# Mutating a minibinder against a DUF4411 family protein

The target is a DUF4411 family protein.

Target sequence: MTALVSYSIDTSSIIHARRRAYPPDIFPSLWDRIEGLIQEHTLVATEEVLHELERQDDEIYRWASRQTEMFIPIDREIQPIVSGILLQHPNLIDVRRNRSGADPFVIALAIHRGSTVVTQEVPTNHPSRPHIPDVCAAVSIPCINILQLIREQGWSI

Starting minibinder: MKIDLDDFEFPFFESPNPEVDYINAKGIIKFLIHELKKKSLEDSKIYKEVMKLKKLSRDYFKKNFDDADIKELVKLVKELLKMEQ

Computed backbone of the complex, before any changes:
């Protein structure tokens, strides 16, 4: 065993996966495997993701609330990294939408753990309006989507 | 990326985007709550002060967040850091 890959997942990826791409009634074995990654502490999320899920979808929030080891609190080690991201990449925050205050925490968690960000966002390649992948590139954090996660795990569904 | 918590007074709250200041303040409040709970200090004076800041709504921070609020947050962070020995 040389290195273990771990993941920090954003809110929209969880919602997209459960509602659209991989609904658990159709893909129950996929979600069993995802929950296995959660129980192994391989797939985590900032507590800010859970907070956003609570506002957006009751069923997904109930599922997420049962994943007691998934959500990492904002602590002494994470908050300074968040503040650094906000200082260097303030335009990550979209004032017009105010929809993803969790994004800097997703990236900060990945920096802190040396992990990969999982997001369905695509890069803008415009410094004035970065998305998660744009900031990940700037801070040298790998950034993949859910299909790439499935491929990295070697799962067939 | 590493930032000294003692330096929260100036670079973290002078963003031209006030939403950035709100998200930063929210994160600091949650960090304080988490660390105080780890120390079993939910009945302490410092925890009560942090909970007063948490009670101030998102609308308050976006509308009224000012130097007095920054000074209070920095003060509470410094009080927490003094407890760590």
């Amino acid at each position: 065993m040389t290195a273990l890959v771990s993941y920090s997942i954003d809110t929209s990826s969880i919602i997209h996966a459960r509602r659209r791409a991989y609904p658990p009634d159709i893909f129950p074995s996929l979600w069993d495997r995802i929950e296995g990654l959660i129980q192994e502490h391989t797939l985590v999320a900032t507590e800010e993701v859970l907070h956003e899920l609570e506002r957006q979808d009751d069923e997904i929030y109930r599922w997420a609330s049962r994943q007691t080891e998934m959500f990492i609190p904002i602590d002494r080690e994470i908050q300074p990294i968040v503040s650094g991201i906000l200082l260097q990449h303030p335009n990550l925050i979209d004032v017009r939408r105010n929809r993803s205050g969790a994004d800097p925490f997703v990236i900060a968690l990945a920096i802190h753990r040396g992990s990969t960000v999982v997001t369905q966002e695509v890069p803008t390649n415009h410094p004035s309006r970065p998305h998660i992948p744009d900031v990940c590139a700037a801070v040298s954090i790998p950034c993949i989507n859910i299909l790439q996660l499935i491929r990295e795990q070697g799962w067939s569904i | 990326m590493k930032i000294d918590l003692d330096d929260f007074e100036f670079p973290f709250f002078e963003s031209p985007n006030p939403e950035v200041d709100y998200i930063n303040a929210k994160g600091i409040i949650k960090f304080l709550i988490h660390e105080l709970k780890k120390k079993s200090l939910e009945d302490s004076k410092i925890y009560k002060e942090v909970m007063k800041l948490k009670k101030l709504s998102r609308d308050y921070f976006k509308k009224n967040f000012d130097d007095a609020d920054i000074k209070e947050l920095v003060k509470l962070v410094k009080e927490l850091l003094k407890m760590e020995q």

All structures and binding changes described here are computational predictions, not experimental observations.

## N17I, F31K and K62H

In the starting design, our first parent, F31 in helix 1 rests against the target's I74, D75, R76 and Q79. The binder's loop residue N17 only grazes target P90, I93 and V95, and its K62 makes no lasting contact.

Computed binding goes down sharply, and the model cannot place this candidate reliably. Replacing a well-packed ring with lysine may be costly, but the three mutations cannot be judged separately.

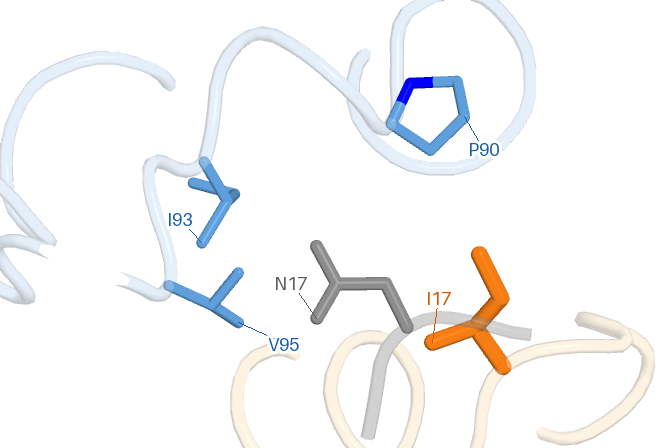
N17I near target P90, I93 and V95, overlaid on the parent's pose, with the old side chain gray, the new one orange and target residues blue. These views use one predicted model apiece and draw its polar contacts as dashes; the description keeps to bonds found in a majority of the models.

## M1F, I3M and K30N

At the binder's N-terminus, M1 touches target G84 and I85, and I3 touches G84. In helix 1, K30 lies against target I74 and forms a salt bridge with E48.

The prediction is about level, so the parent stays. F1 and M3 hold no steady contact, while N30 hydrogen-bonds to target E48. Neither the original terminal contacts nor this salt bridge seems essential.

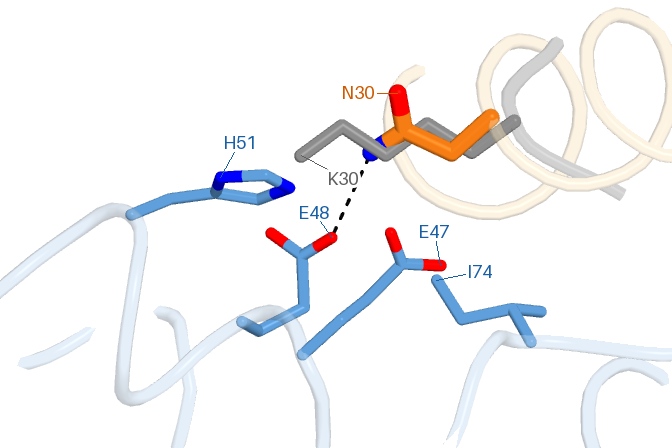
K30N with target E47, E48, H51 and I74.

## E19R, F31Y and E35Q

All three sites are in binder helix 1. E19 lies on target I93 and V95, and F31 covers target I74, D75, R76 and Q79. E35 hydrogen-bonds to the backbone of target R76, close to the like charge of D75.

This candidate comes out far behind in the prediction, with no trustworthy binding arrangement. Any benefit from removing the charge near target D75 is hidden, and the responsible mutation is unclear.

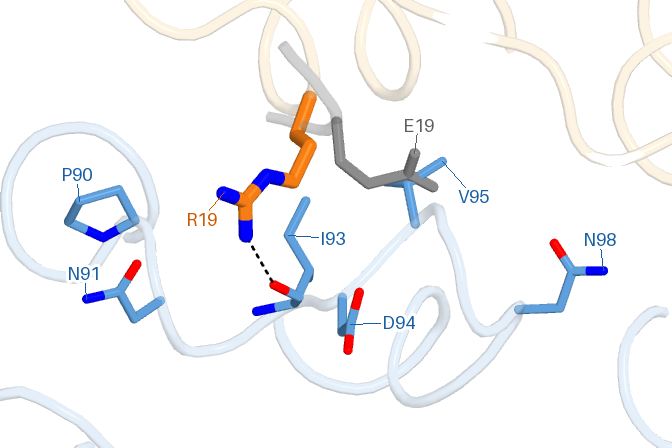
E19R with target P90, N91, I93, D94, V95 and N98.

## F12H, K30S and F31L

The binder's loop residue F12 leans on target S83. Its K30 pairs with target E48, and its F31 spans target I74, D75, R76 and Q79.

The modelled interaction gets stronger, and this candidate becomes the parent. S30 still touches target I74, L31 keeps D75, R76 and Q79, and H12 has no stable partner. Elsewhere, the binder's I3 and F8 reach target P80. Smaller side chains at 30 and 31 may let the helix settle more comfortably, though the gain belongs to the three mutations together.

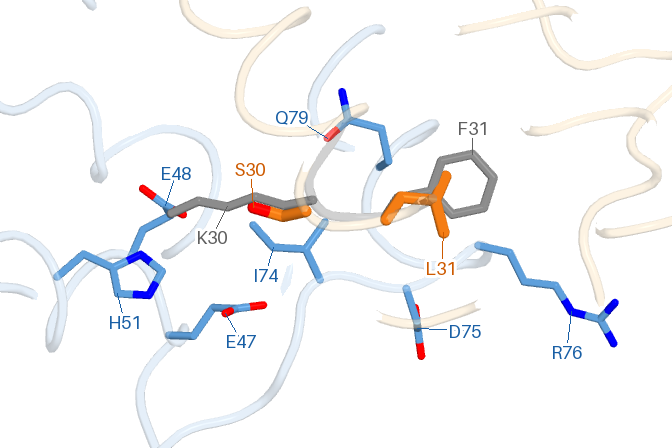
F31L and K30S with target E47, E48, H51, I74, D75, R76 and Q79.

## E19S, L31R and H34Y

Along the new parent's helix 1, E19 contacts target I93 and V95, L31 contacts D75, R76 and Q79, and H34 contacts P73 and D75.

Computed binding hardly moves, and the parent is kept. S19 gains a hydrogen bond to the backbone of target V95, R31 gains one to Q79, and Y34 keeps the histidine's partners. Lost contacts from the binder's I3 and F8 may offset these additions. Since arginine is tolerated here, positive charge at 31 is not by itself a good explanation for the earlier F31K result.

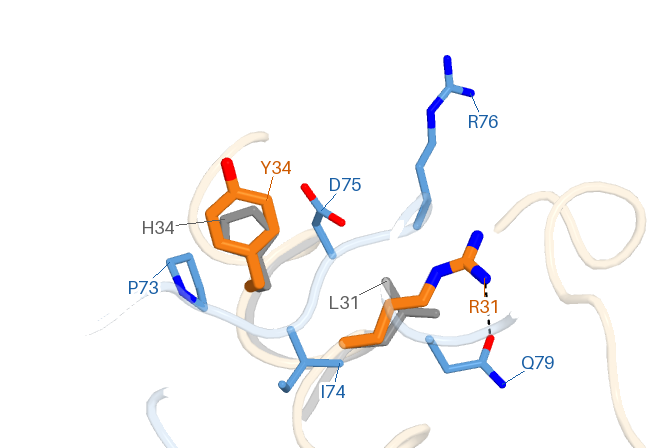
L31R and H34Y with target P73, I74, D75, R76 and Q79.

## M1Q

The parent's first residue, M1, just brushes target E77.

The predicted effect is neutral, and the mutation is not retained. Q1 finds no steady partner, consistent with a loose terminus that contributes little.

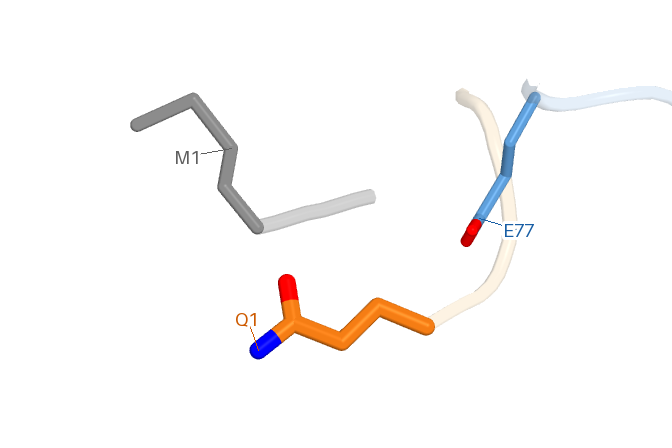
M1Q near target E77, with the old binder overlaid on the new pose.

## F8T, S30I and L31E

The binder's loop residue F8 sits on target P80. In helix 1, S30 touches target I74, and L31 lies across D75, R76 and Q79.

The candidate underperforms heavily in silico and yields no dependable pose. Glutamate at 31 could be repelled by target D75, although the lost ring at 8 or the branched isoleucine at 30 could also matter.

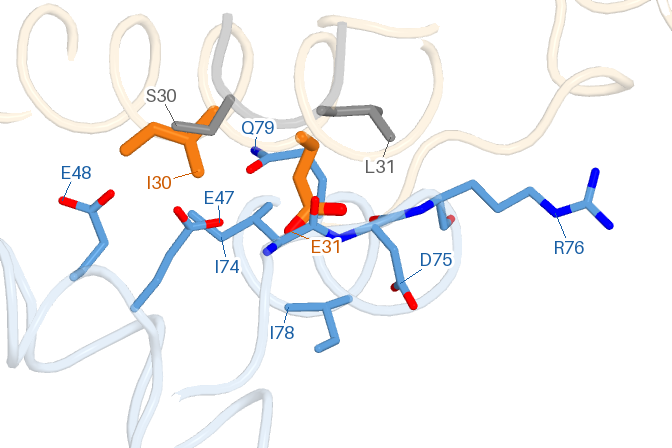
S30I and L31E overlaid on the parent's pose, with target E47, E48, I74, D75, R76, I78 and Q79.

## K2Y, S30M and L81D

The binder's K2 skims target E77, its S30 meets target I74, and its L81, in helix 3, rests on target R76.

The modelled interaction is about as strong as before, so the parent stands. M30 extends to target H51 while keeping I74, D81 forms a salt bridge with target R76, and Y2 makes no lasting contact. Position 30 apparently has room for a long, flexible side chain. The salt bridge brings no evident net gain, perhaps because charged groups give up favorable contact with water when they pair.

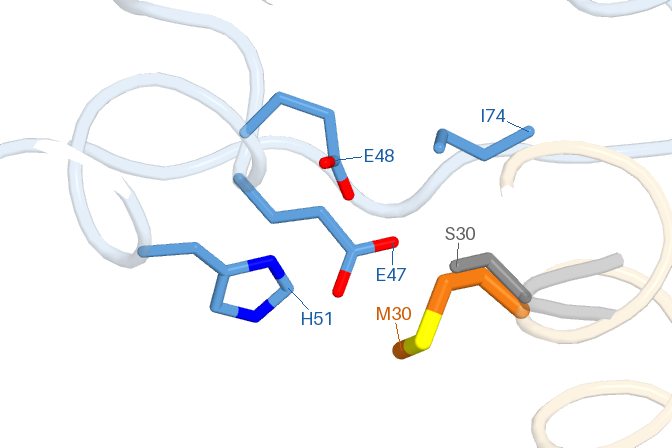
S30M with target E47, E48, H51 and I74.

## K2M, V20Q and E35K

V20, in binder helix 1, nestles against the target's nonpolar L86, P90 and I93. The binder's K2 and E35 only graze target E77 and R76, respectively.

The predicted effect is strongly negative, and the binder's placement becomes uncertain. A polar amide on that nonpolar patch is a plausible cause, as is a lysine near target R76, but neither is tested alone.

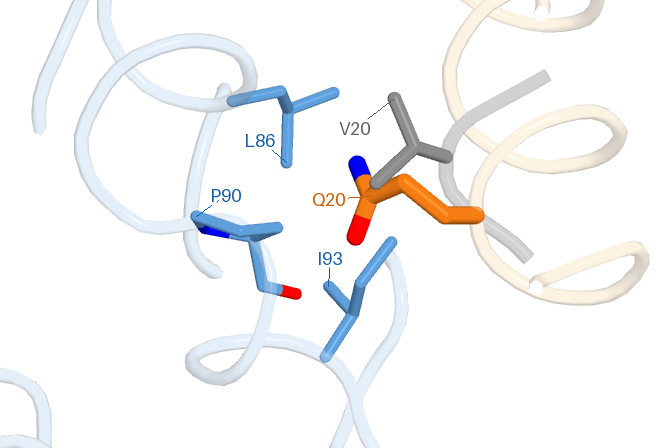
V20Q overlaid on the parent's pose, with target L86, P90 and I93.

## I23E

I23, a turn further along binder helix 1, fits against target L86, I93, G101 and F105.

Computed binding goes down. E23 still meets target I93 and G101 but loses L86 and F105, and the binder's V20 loses target I93. This single mutation gives direct evidence about the site: the largely hydrophobic surface probably cannot repay the cost of taking a carboxylate out of water.

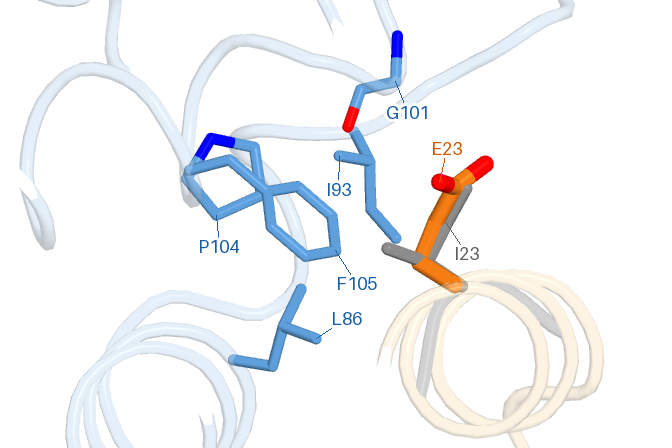
I23E with target L86, I93, G101, P104 and F105.

## V20Y, I23W and E35T

The binder's V20 and I23 together cover target L86, P90, I93, G101 and F105, while its E35 barely reaches target R76.

The modelled interaction gets much weaker, and the binder shifts position. Y20 touches target L86, L87 and P90, W23 keeps only G101, and T35 has no steady partner. Neither ring contacts target I93. Hydrophobic character alone seems insufficient, as these side chains may be too bulky for the space that valine and isoleucine fill.

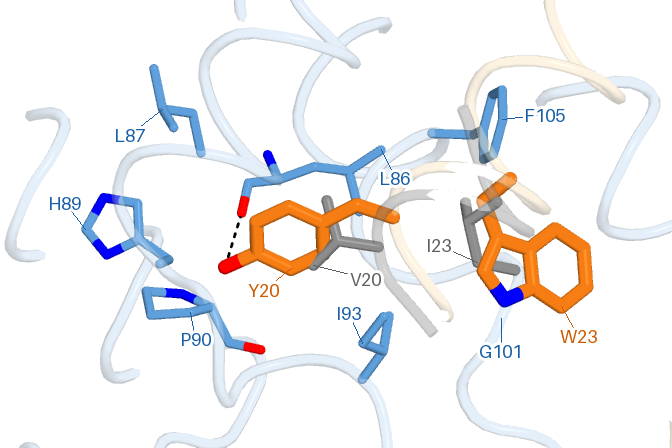
I23W and V20Y with target L86, L87, H89, P90, I93, G101 and F105.

## K55N

K55, in binder helix 2, makes only glancing contact with target E54.

The candidate ties with the parent in silico and is set aside. N55 has no regular contact, which suggests that the lysine gains little from the nearby opposite charge.

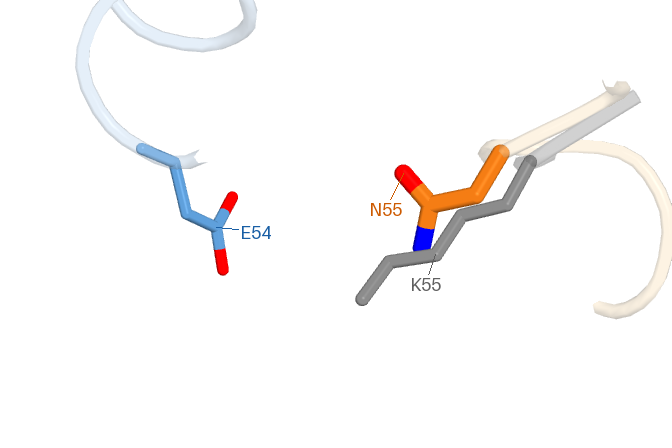
K55N with target E54.

## N17H, N24R and E35M

The parent's N17 hydrogen-bonds to the backbone of target P90 and I93. Its N24, in helix 1, hydrogen-bonds to target Q79 and S83, and its E35 brushes target R76.

Computed binding drops steeply. H17 merely rests on target P90, R24 scarcely reaches Q79 and L86, and M35 has no stable contact. Both asparagines' hydrogen bonds are gone, probably because the larger replacements cannot reproduce the geometry of a short amide. The share of each mutation remains unknown.

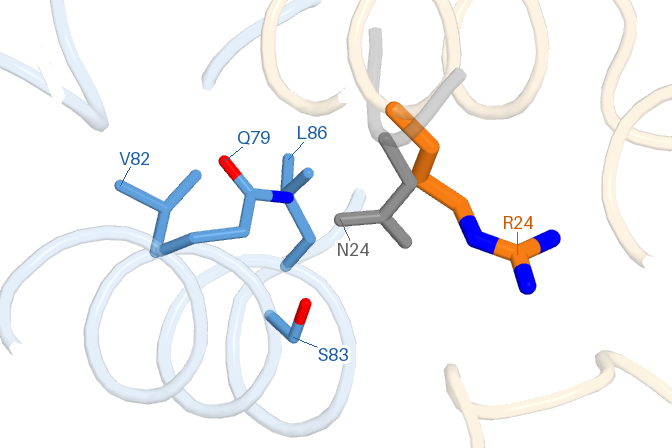
N24R with target Q79, V82, S83 and L86.

## N64G

N64 lies in the loop after binder helix 2 and has no consistent contact with the target.

This candidate outperforms the parent in silico and replaces it. G64 does not touch the target either. Elsewhere, the binder's D4 backbone bonds to target R76 and its F8 reaches Q79, while its I3 loses contacts and its N17 loses the bond to target I93. These changes do not clearly explain the gain. Glycine allows backbone angles that other residues disfavor, so it may ease the turn between helices.

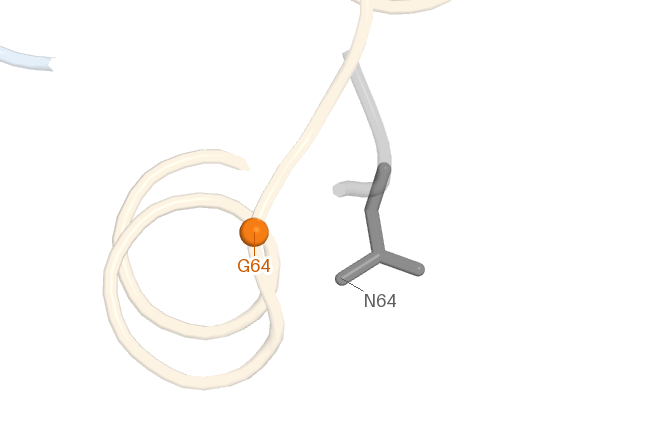
N64G, with the old binder overlaid on the new pose and no target residue close enough to draw.

## G27A, H34T and F65A

In binder helix 1, G27 barely meets target I74, Q79 and F105, and H34 lies on target P73 and D75. The binder's loop residue F65 rests on target V95.

The predicted effect is positive, and all three mutations pass into the new parent. A27 sits against target F105, and T34 hydrogen-bonds to the backbone of I74 while touching I74 and D75. A65 only skims target V95 and R96. In helix 2, the binder's K54 gains a salt bridge with target E48, and its F61 backbone bonds to target N98. Alanine may both fill a small gap and steady helix 1, while threonine offers a short-reach hydroxyl, but no mutation can be credited alone.

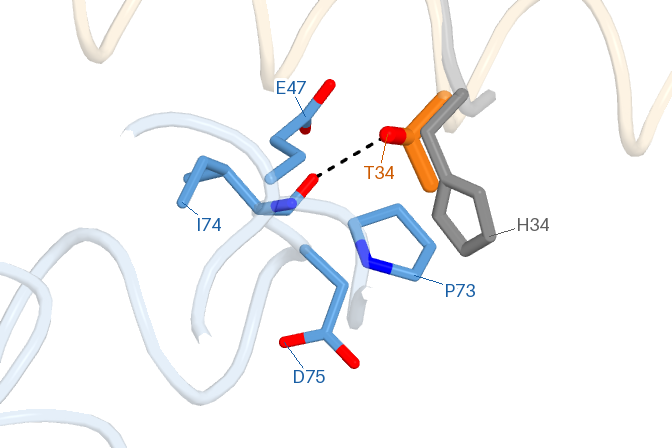
H34T with target E47, P73, I74 and D75.

## F8V, Y22W and A65Q

The parent's F8 now leans on target R76, and its Y22, in helix 1, leans on target V95. Its A65 lightly touches target V95 and R96.

The candidate comes out behind in the prediction. V8 only grazes target R76 and Q79, and neither W22 nor Q65 holds a contact. The binder's E19 also loses its hydrogen bonds to the backbone of target V95 and R96. A looser grip on that target loop may explain the decline, along with the missing ring at 8.

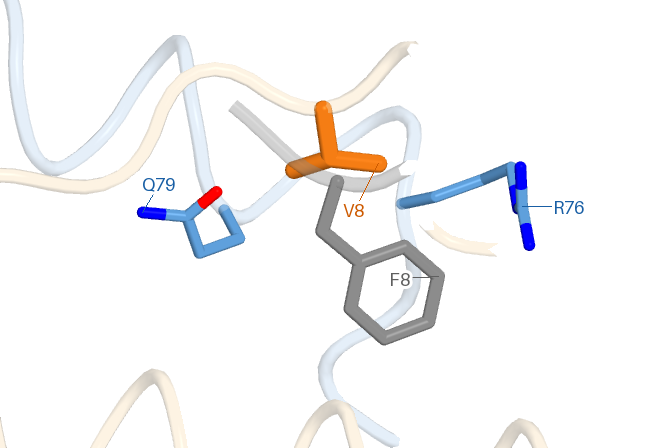
F8V with target R76 and Q79.

## F61Q

F61, in binder helix 2, lies against target E52, R55 and N98, and its backbone hydrogen-bonds to N98.

Computed binding is essentially unchanged, so the parent remains. Q61 preserves the bond to target N98, touches H51 and E52, and adds a hydrogen bond to the H51 backbone. This polar part of the target seems to accept an amide about as well as a ring.

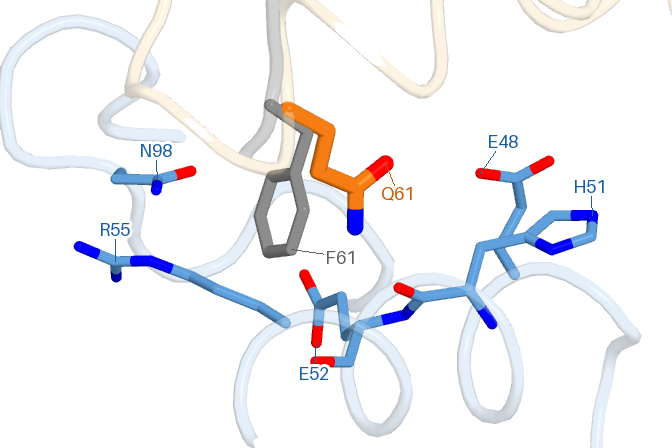
F61Q with target E48, H51, E52, R55 and N98.

## The final design and what the target favors

The best design carries F12H, G27A, K30S, F31L, H34T, N64G and F65A. Its predicted binding is far stronger than that of the starting design, and its interface is modelled with confidence.

Final sequence: MKIDLDDFEFPHFESPNPEVDYINAKAIISLLITELKKKSLEDSKIYKEVMKLKKLSRDYFKKGADDADIKELVKLVKELLKMEQ

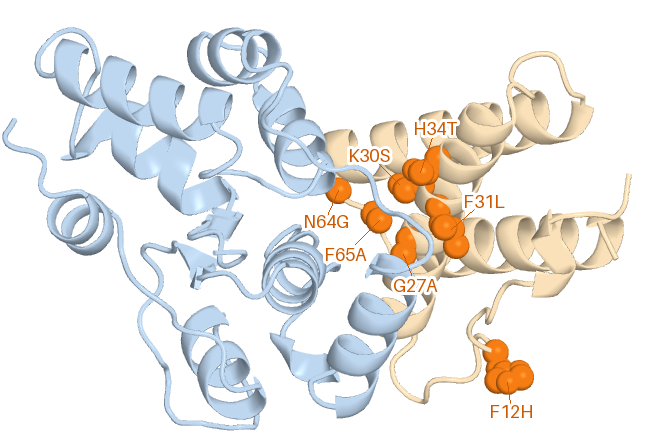
The final complex, with the target pale blue, the binder pale orange and side chains that differ from the start as orange spheres.

The predictions favor an interface carried by binder helix 1, with modestly sized nonpolar side chains facing target L86, P90, I93 and F105. The evidence is clearest for the binder's I23, while support for V20 and A27 comes from combined mutations. Nearby, the binder's N24 supplies a short amide for target S83, and its E19 and Y22 hold the target loop around V95.

Against the target stretch from I74 to Q79, the favored binder combination is serine at 30, leucine at 31 and threonine at 34, though these sites tolerate some larger residues. The binder's K26 and K54 complement target E48, and its R58 and D67 pair with target E54 and R96, respectively, although these charged residues are never varied. Away from the interface, glycine is favored at binder position 64.

The predictions argue against an acid at binder position 23 and, less directly, against a polar amide at 20, bulky rings at 20 and 23, and arginine at 24. Every candidate that replaces the binder's E35 falls far behind, but each also changes other interface residues, so its importance is unresolved. Binder positions 1, 55 and 61 accept the polar replacements tried with little change in computed binding.